Substitutions in a nanobody against a Saccharomonospora anti-sigma factor antagonist

The target was an anti-sigma factor antagonist from Saccharomonospora, possibly a single domain of it: MPELSHSDIPLHTQALDVRTQRRGQTVIVKVHGEIDLSTGGGLERELRQALAATQPPHPLVADLSEVSFIGSSGLAVLLEVSRIAEEKGTQLRVVSARRAVRRPVEAAGLQGALRLHPTLESALTDTV

The starting nanobody, numbered sequentially like the target, was: QVQLVESGGGLVQAGGSLRLSCAASGATGDIFLMTWFRQAPGKEREFVAAVLLRSGWATYLPSVKGRFTISRDNAKNTVYLQMSSLKPEDTAVYYCGGRPRSNNDPDNMYSYWGQGTQVTVSS

Folding the sequences together gives this model.
């Protein structure tokens, strides 16, 4: 590919925005945009980095409340991160009340595997 | 493109065991999740168990947890369902399904399905 202009920043900033923050001992990864095949790898890297910074038994929280679409690649990322969290003695908690996120989890039969919370508050007030 | 073929079904007495296999062929490298579903006559299709192909992580329908084990052998492109302590209510046609990473349909079923294999548990 020819060199992009300096106003054409990495593709992830156009489709997916990921920001990591802390509230107390809990690491929160806020995600905005669409999670698909092109953005899933970047999301996985960010979540794995955040999980490495997470001190068990405190959870990692993926705040997807501003995510408008999640495809199979996004589900694969969430499931893999959830498994790694369990191996570390903690958990991944996922925040979304949107049908766009809940429906794919339910359609795949995975509601027992992913801990979905309707609000960030509920994910943060859950006990370890 | 991708074919899924179930085998291992049959007639077994209550308390017995069976191992179902789902052999995948074709362009299978994009599939990340394999699932067993079942359907008894007059009933809705029911999730049974799923496995992440990369890690081997699995999840189960509560009523089969502890009796059924899903596993995979990536070298053979095959997923198994080991069923033990079988009950008459486990009688159904068992289907395997595969979900590729490239599937962007958030509401729809797995992209690939097998033909099903009959399991009949008699008392």

Every structure and binding outcome described here was computed, and none was measured.

The first mutant combined Ser55 to Asn in CDR2 with Tyr110 to Gly in CDR3. The pair was predicted to compromise affinity relative to the starting design. Ser55 had rested against target Arg83, while Tyr110 had packed on target Ala108 and hydrogen-bonded to its backbone. Glycine can supply neither of the tyrosine's interactions, but the mutant could not be placed reliably and the two effects were inseparable. The starting design remained the incumbent.

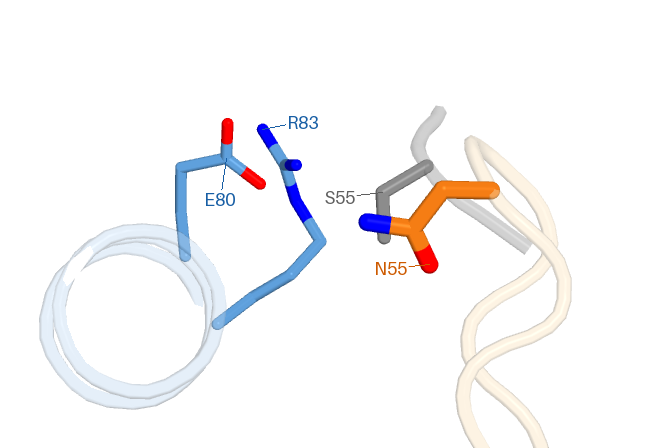
Ser55 to Asn near target Glu80 and Arg83, with the old side chain gray, the new one orange and target residues blue. Only one of the repeated predictions is pictured each time, with dashes for its possible hydrogen bonds; the description keeps to bonds found in a majority of the models.

The next mutant carried Phe32 to Tyr in CDR1 and Ser55 to Lys. Predicted affinity was sharply reduced. Phe32 had lain against target Ser72 and Ala76, on a helix. Tyrosine added a hydroxyl that might have lacked a partner, and lysine brought a positive charge to a position beside target Arg83. With no dependable model of the complex, both explanations stayed tentative. Neither substitution was kept.

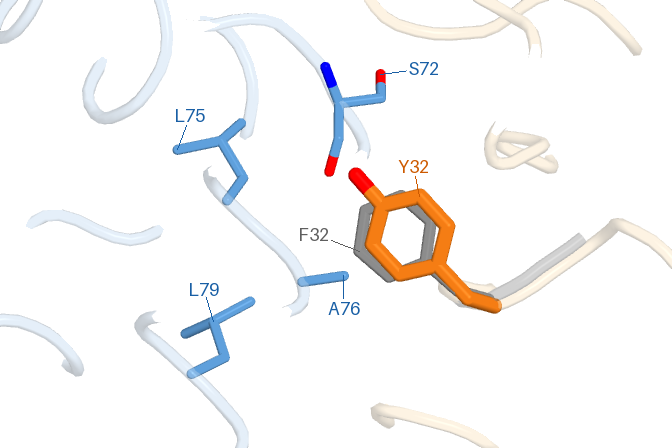
Phe32 to Tyr, laid onto the incumbent's pose, with target Ser72, Leu75, Ala76 and Leu79.

With Leu52 to Ala in CDR2 and Arg101 to Pro in CDR3, binding was expected to fall far below the incumbent's. Leu52 had made a hydrophobic contact with target Leu79, which alanine was probably too short to reach. Arg101 had formed a backbone-to-backbone hydrogen bond with target Ser73, and proline, which lacks an amide hydrogen and restricts the chain, could have disrupted it. The mutant's placement was uncertain, and it was dropped.

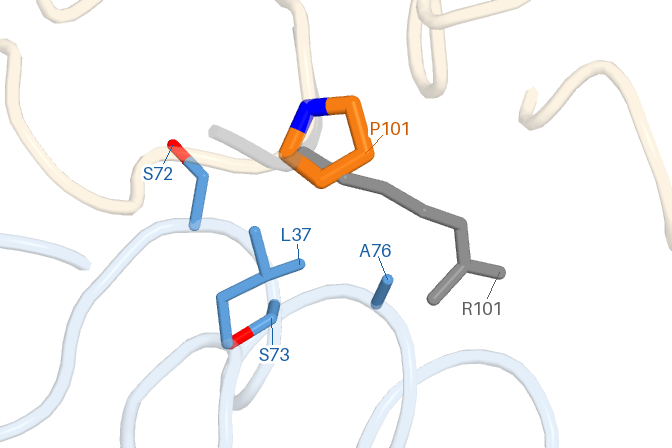
Arg101 to Pro, superimposed on the incumbent's pose, with target Leu37, Ser72, Ser73 and Ala76.

Modelled binding after Met109 to Pro, in CDR3, was far better than the incumbent's. The methionine had made no consistent contact, whereas proline packed against target Ala107 and Ala108. Binder Asn104 also reached target Gly71, while binder Pro106 lost its contact with target Pro104. A compact nonpolar ring plausibly suited the flat helical surface offered by the alanines, and it may also have stiffened the loop. This mutant became the incumbent.

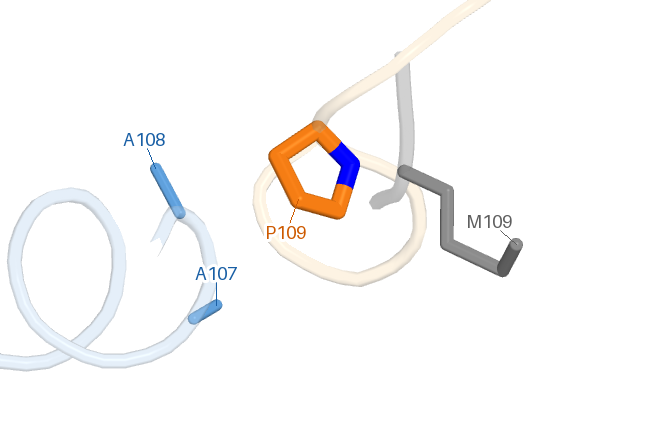
Met109 to Pro beside target Ala107 and Ala108.

Edited by Tyr110 to Phe, the nanobody was predicted to bind much less strongly. The ring still packed on target Ala108, but the hydrogen bond to that residue's backbone was gone. A new hydrogen bond between binder Ser55 and target Glu80 did not compensate. Because the substitution removed only a hydroxyl, that group appeared to be an important anchor, and the tyrosine was retained.

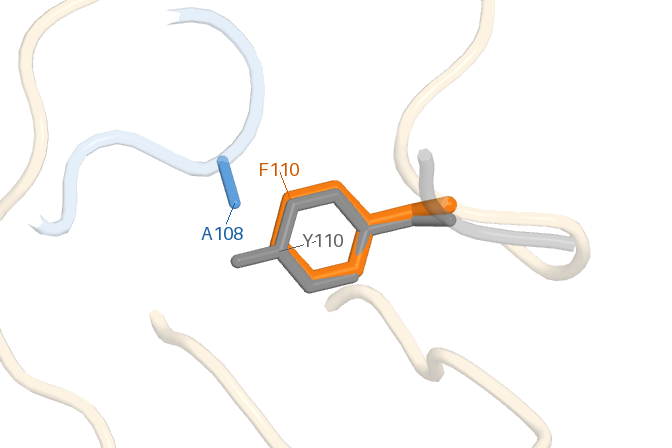
Tyr110 to Phe next to target Ala108.

The pairing of Phe32 to Pro with Leu52 to Phe was predicted to weaken affinity severely. In the incumbent, Phe32 covered target Ser72 and Ala76, and Leu52 touched target Leu79 and Glu80. Proline would have removed the aromatic surface and constrained CDR1, while phenylalanine might have crowded the same helix from CDR2. No credible arrangement emerged to test either idea, and the incumbent stood.

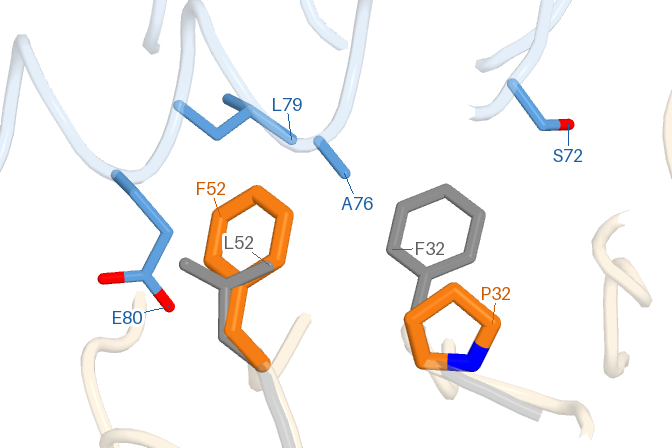
Leu52 to Phe and Phe32 to Pro, overlaid on the incumbent's pose, with target Ser72, Ala76, Leu79 and Glu80.

Another mutant made the CDR3 substitutions Asn104 to Arg and Pro109 to Lys. Computed affinity was reduced. Asn104 had packed on target Phe69 and Gly71 and hydrogen-bonded to the backbone of target Ser72, and Pro109 had sat on target Ala107 and Ala108. Neither replacement held a lasting contact, suggesting that long, charged side chains fitted these uncharged surfaces poorly. Binder Arg101 gained a backbone bond with target Ser73, but binder Trp57 left target Leu79. The mutant was set aside.

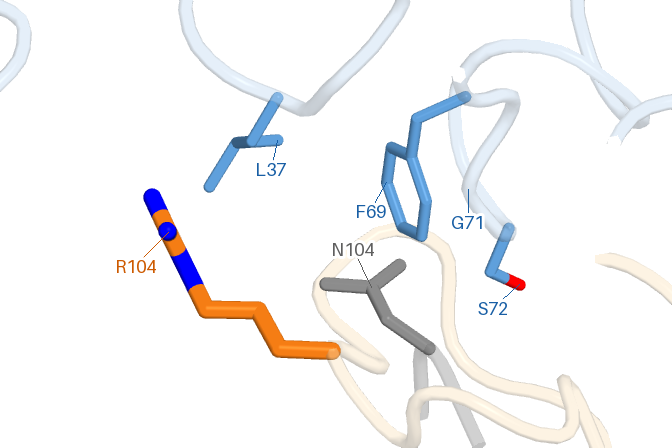
Asn104 to Arg with target Leu37, Phe69, Gly71 and Ser72.

For Leu33 to Phe in CDR1 together with Tyr110 to Ile, binding was expected to decrease steeply. Binder Leu33 had packed against Leu110 in a target loop, where a larger ring might not have fitted. Isoleucine could not reproduce the tyrosine's hydrogen bond to target Ala108, whose loss had already looked costly. The modelled complex was too uncertain to apportion the effect, and neither substitution went forward.

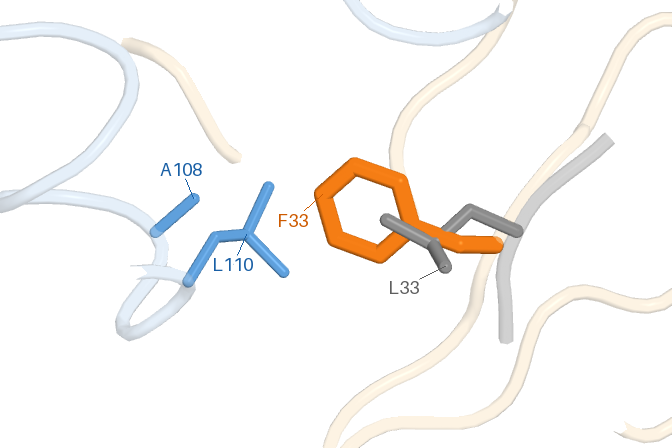
Leu33 to Phe near target Ala108 and Leu110.

Predicted binding after Pro100 to Leu in CDR3 and Pro109 to Lys was worse than the incumbent's. Leu100 preserved the backbone hydrogen bond to target Ser72, but Lys109 touched only target Ala107, giving up Ala108. Binder Phe32 and Arg99 reached target Leu75, and binder Arg101 bonded to the backbone of target Ser73. Against that, binder Trp57 lost target Leu79, and binder Asn104 lost target Gly71 and Ser72. Poorer coverage of the alanines may have contributed, and both prolines stayed.

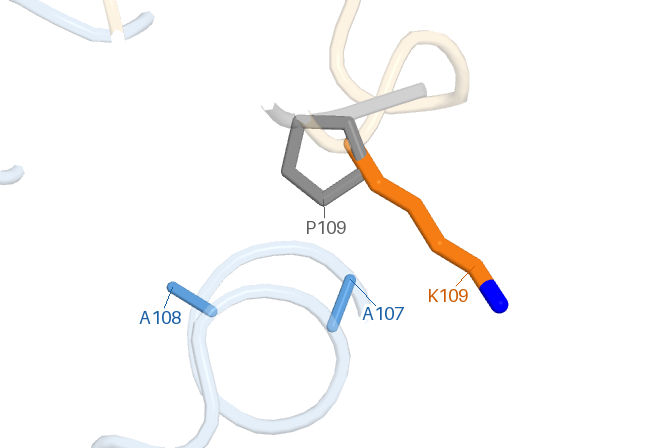
Pro109 to Lys beside target Ala107 and Ala108.

Given Trp57 to Gln in CDR2 and Asp107 to Tyr in CDR3, the nanobody was predicted to bind far more weakly. Trp57 had spanned target Leu79, Arg83 and Ala113 and hydrogen-bonded to target Glu86, while Asp107 had formed a salt bridge with target Arg103. Glutamine offers polar groups without the indole's broad face, and tyrosine has no charge to pair with arginine. Either loss could have mattered, but no trustworthy pose was obtained. The incumbent was unchanged.

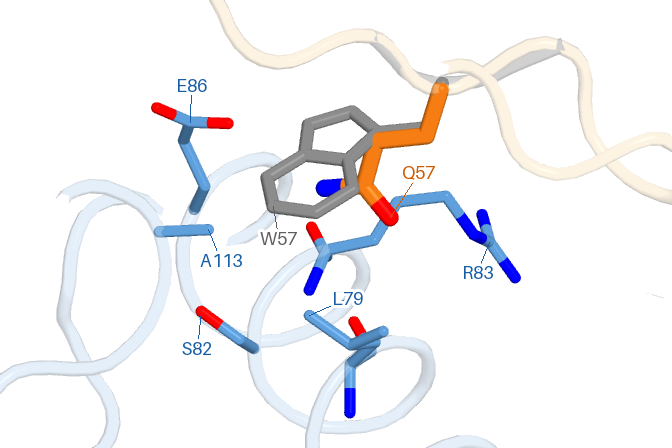
Trp57 to Gln, placed on the incumbent's pose, with target Leu79, Ser82, Arg83, Glu86 and Ala113.

The combination of Phe32 to Trp and Pro100 to Asn was predicted to boost affinity. Where phenylalanine had touched target Ser72 and Ala76, tryptophan packed on target Leu75, Ala76 and Leu79 and hydrogen-bonded to Ser72. The indole seemed well matched to a hydrophobic helix face with a serine at one end. Asn100 kept the backbone bond to target Ser72, and binder Arg101 gained one with target Ser73, although binder Asn103 lost a bond to Ser72 and binder Trp57 left target Ala113. The substitutions were not tested separately, and both entered the new incumbent.

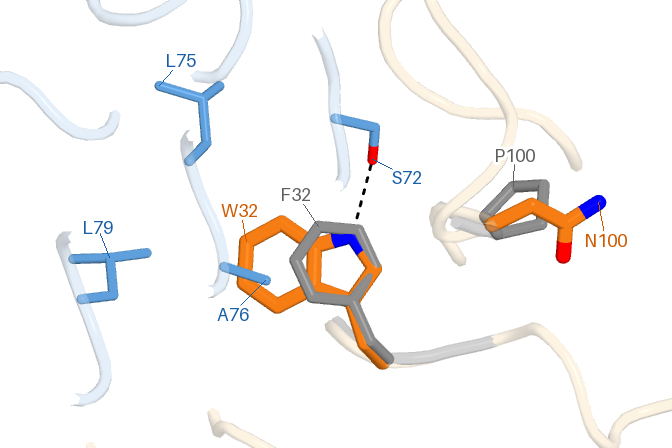
Phe32 to Trp and Pro100 to Asn with target Ser72, Leu75, Ala76 and Leu79.

Leu33 to Ile was then paired with Tyr110 to Glu. Predicted affinity was lower. Ile33 only grazed target Leu79 and Leu110, where leucine had packed against the latter. Glu110 scarcely reached target Ala108 and lacked the tyrosine's hydrogen bond. Binder Asn103 gained a backbone bond with target Ser72, while binder Asn104 lost its contacts with target Gly71 and Ser72. Looser packing at both substituted sites was a plausible cause, and the mutant was discarded.

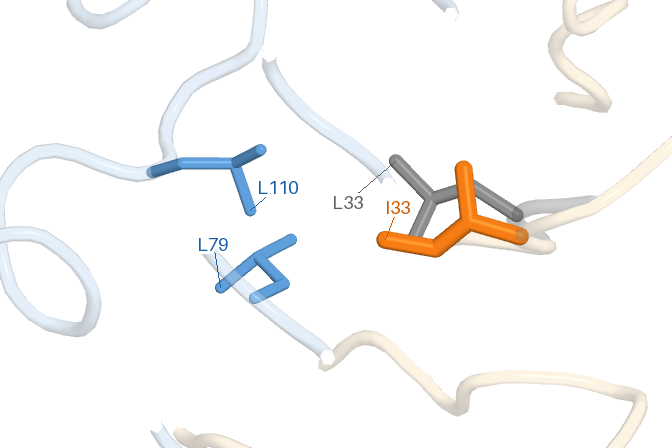
Leu33 to Ile near target Leu79 and Leu110.

Once Asn100 to Ile and Tyr110 to Gly were introduced, binding was expected to drop well below the incumbent's. Position 100 had bonded to target Ser72 through its backbone, which isoleucine could in principle also do. Glycine, however, removed the whole side chain that had engaged target Ala108. That made it the likelier cause, though the complex could not be modelled with confidence. Neither substitution was adopted.

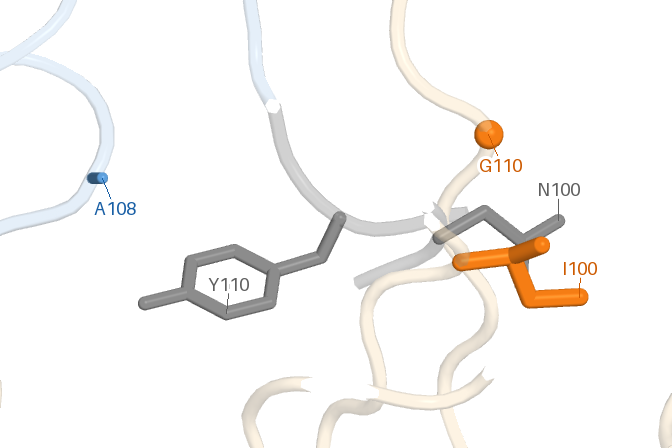
Tyr110 to Gly and Asn100 to Ile, laid over the incumbent's pose, with target Ala108.

Computed binding after Leu33 to Val and, in CDR3, Arg99 to Trp was far worse than the incumbent's. The shorter valine no longer held target Leu110. Trp99 exchanged the arginine's packing and hydrogen bond at target Ser72 for contacts with target Leu75, Ala108 and Leu110. Binder Pro106 reached target Phe69, and binder Asn104 lost target Gly71 and Ser72. The bulky indole may have shifted the loop, so the added hydrophobic contacts need not have meant a better fit. The incumbent was kept.

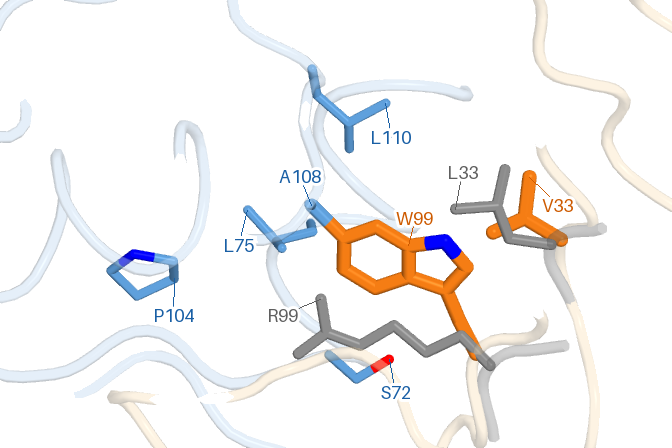
Arg99 to Trp and Leu33 to Val with target Ser72, Leu75, Pro104, Ala108 and Leu110.

With the CDR2 substitutions Trp57 to Arg and Thr59 to Leu, the nanobody was predicted to bind much less tightly. Like the tryptophan, Arg57 packed on target Arg83 and engaged target Glu86, now through a salt bridge, and it added a hydrogen bond to the backbone of target Leu79. Leu59 kept the threonine's contact with target Ala113. Binder Arg54 paired with target Glu44, and binder Ser55 bonded to target Glu80. These contacts did not explain the large decline, and the mutant was not carried forward.

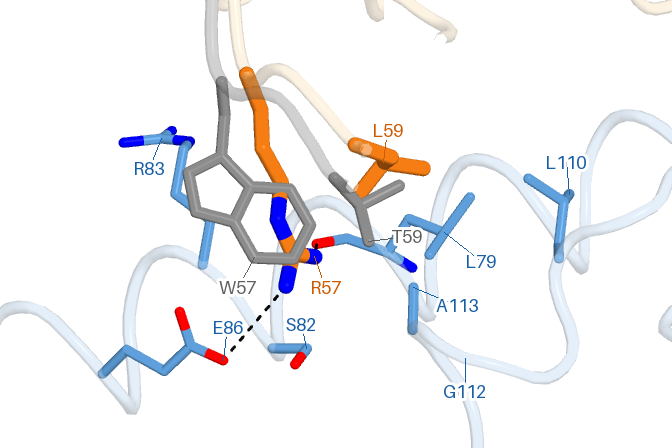
Trp57 to Arg and Thr59 to Leu with target Leu79, Arg83, Glu86 and Ala113 among the surrounding residues.

The mutant bearing Asn104 to Ser and Pro109 to Leu was predicted to lose a great deal of affinity. Serine might have been too short to match the asparagine's contacts with target Phe69, Gly71 and Ser72. Leucine was nonpolar enough for target Ala107 and Ala108 but lacked proline's compact shape and backbone restraint. Without a well-defined pose these remained inferences, and the incumbent stayed.

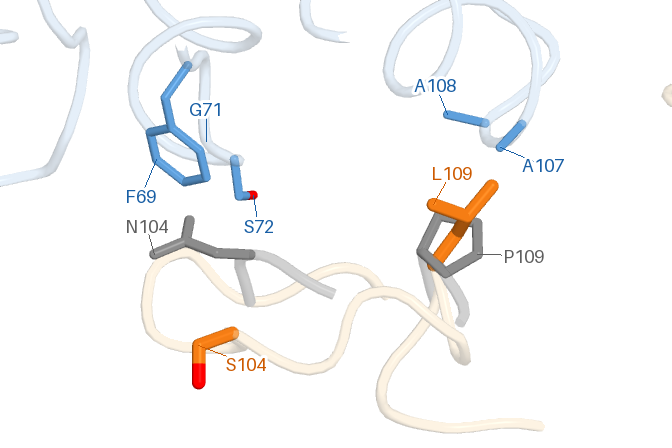
Pro109 to Leu and Asn104 to Ser, set on the incumbent's pose, with target Phe69, Gly71, Ser72, Ala107 and Ala108.

Arg99 to Met was combined with Arg101 to Tyr. Predicted affinity improved. Met99 gave up the hydrogen bond to target Ser72 but packed on both that residue and target Ala108. Tyr101 retained the backbone bond with target Ser73 and added packing on Ser73 and target Ala76. Binder Asn103 gained a backbone bond with target Ser72, and binder Pro106 met target Pro104 again. Binder Trp57 stopped packing on target Glu86, and binder Asn104 lost target Gly71 and Ser72. Uncharged side chains probably suited this patch of serines and alanines, though neither could be credited alone. This mutant became the incumbent.

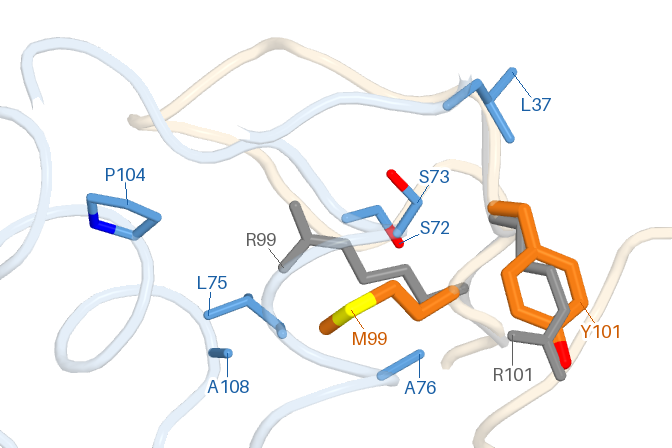
Arg101 to Tyr and Arg99 to Met with target residues including Ser72, Ser73, Ala76 and Ala108.

The best design overall carried Phe32 to Trp, Arg99 to Met, Pro100 to Asn, Arg101 to Tyr and Met109 to Pro. Its interface was modelled with confidence, and it was predicted to bind far better than the starting nanobody.

Its sequence was: QVQLVESGGGLVQAGGSLRLSCAASGATGDIWLMTWFRQAPGKEREFVAAVLLRSGWATYLPSVKGRFTISRDNAKNTVYLQMSSLKPEDTAVYYCGGMNYSNNDPDNPYSYWGQGTQVTVSS

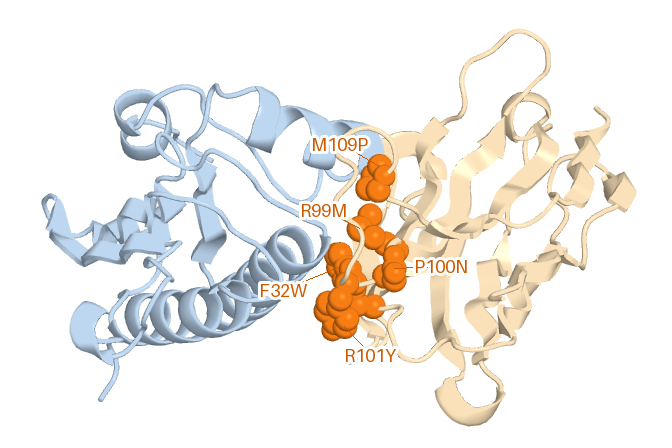
The whole final complex, with the target pale blue, the nanobody pale orange and side chains that differ from the start shown as orange spheres.

The predictions favored covering the target helix from Ser72 to Leu79 with uncharged side chains: tryptophan at binder position 32, leucine at 52, methionine at 99 and tyrosine at 101. Backbone hydrogen bonds from binder positions 100, 101 and 103 held target Ser72 and Ser73. At target Ala107 and Ala108, the predictions favored a compact proline at binder position 109 and a tyrosine with its hydroxyl at 110, the only choices supported by single substitutions. Around these, binder Leu33 met target Leu110, framework Phe47 met target Gly109, Thr59 met target Ala113, and Asn104 met target Phe69. Binder Trp57 supplied a broad ring for target Leu79 and Arg83 and a hydrogen-bond donor for target Glu86.

The predictions argued most clearly against replacing binder Tyr110. On the weaker evidence of paired substitutions, they also disfavored replacing binder Leu33, Leu52, Ser55, Trp57, Asn104 or Pro109, and placing proline at 32 or 101 or tryptophan at 99. Extra salt bridges did not guarantee better predicted binding, and the favored designs relied on close, mostly nonpolar packing alongside hydrogen bonds to the target's serines and backbone.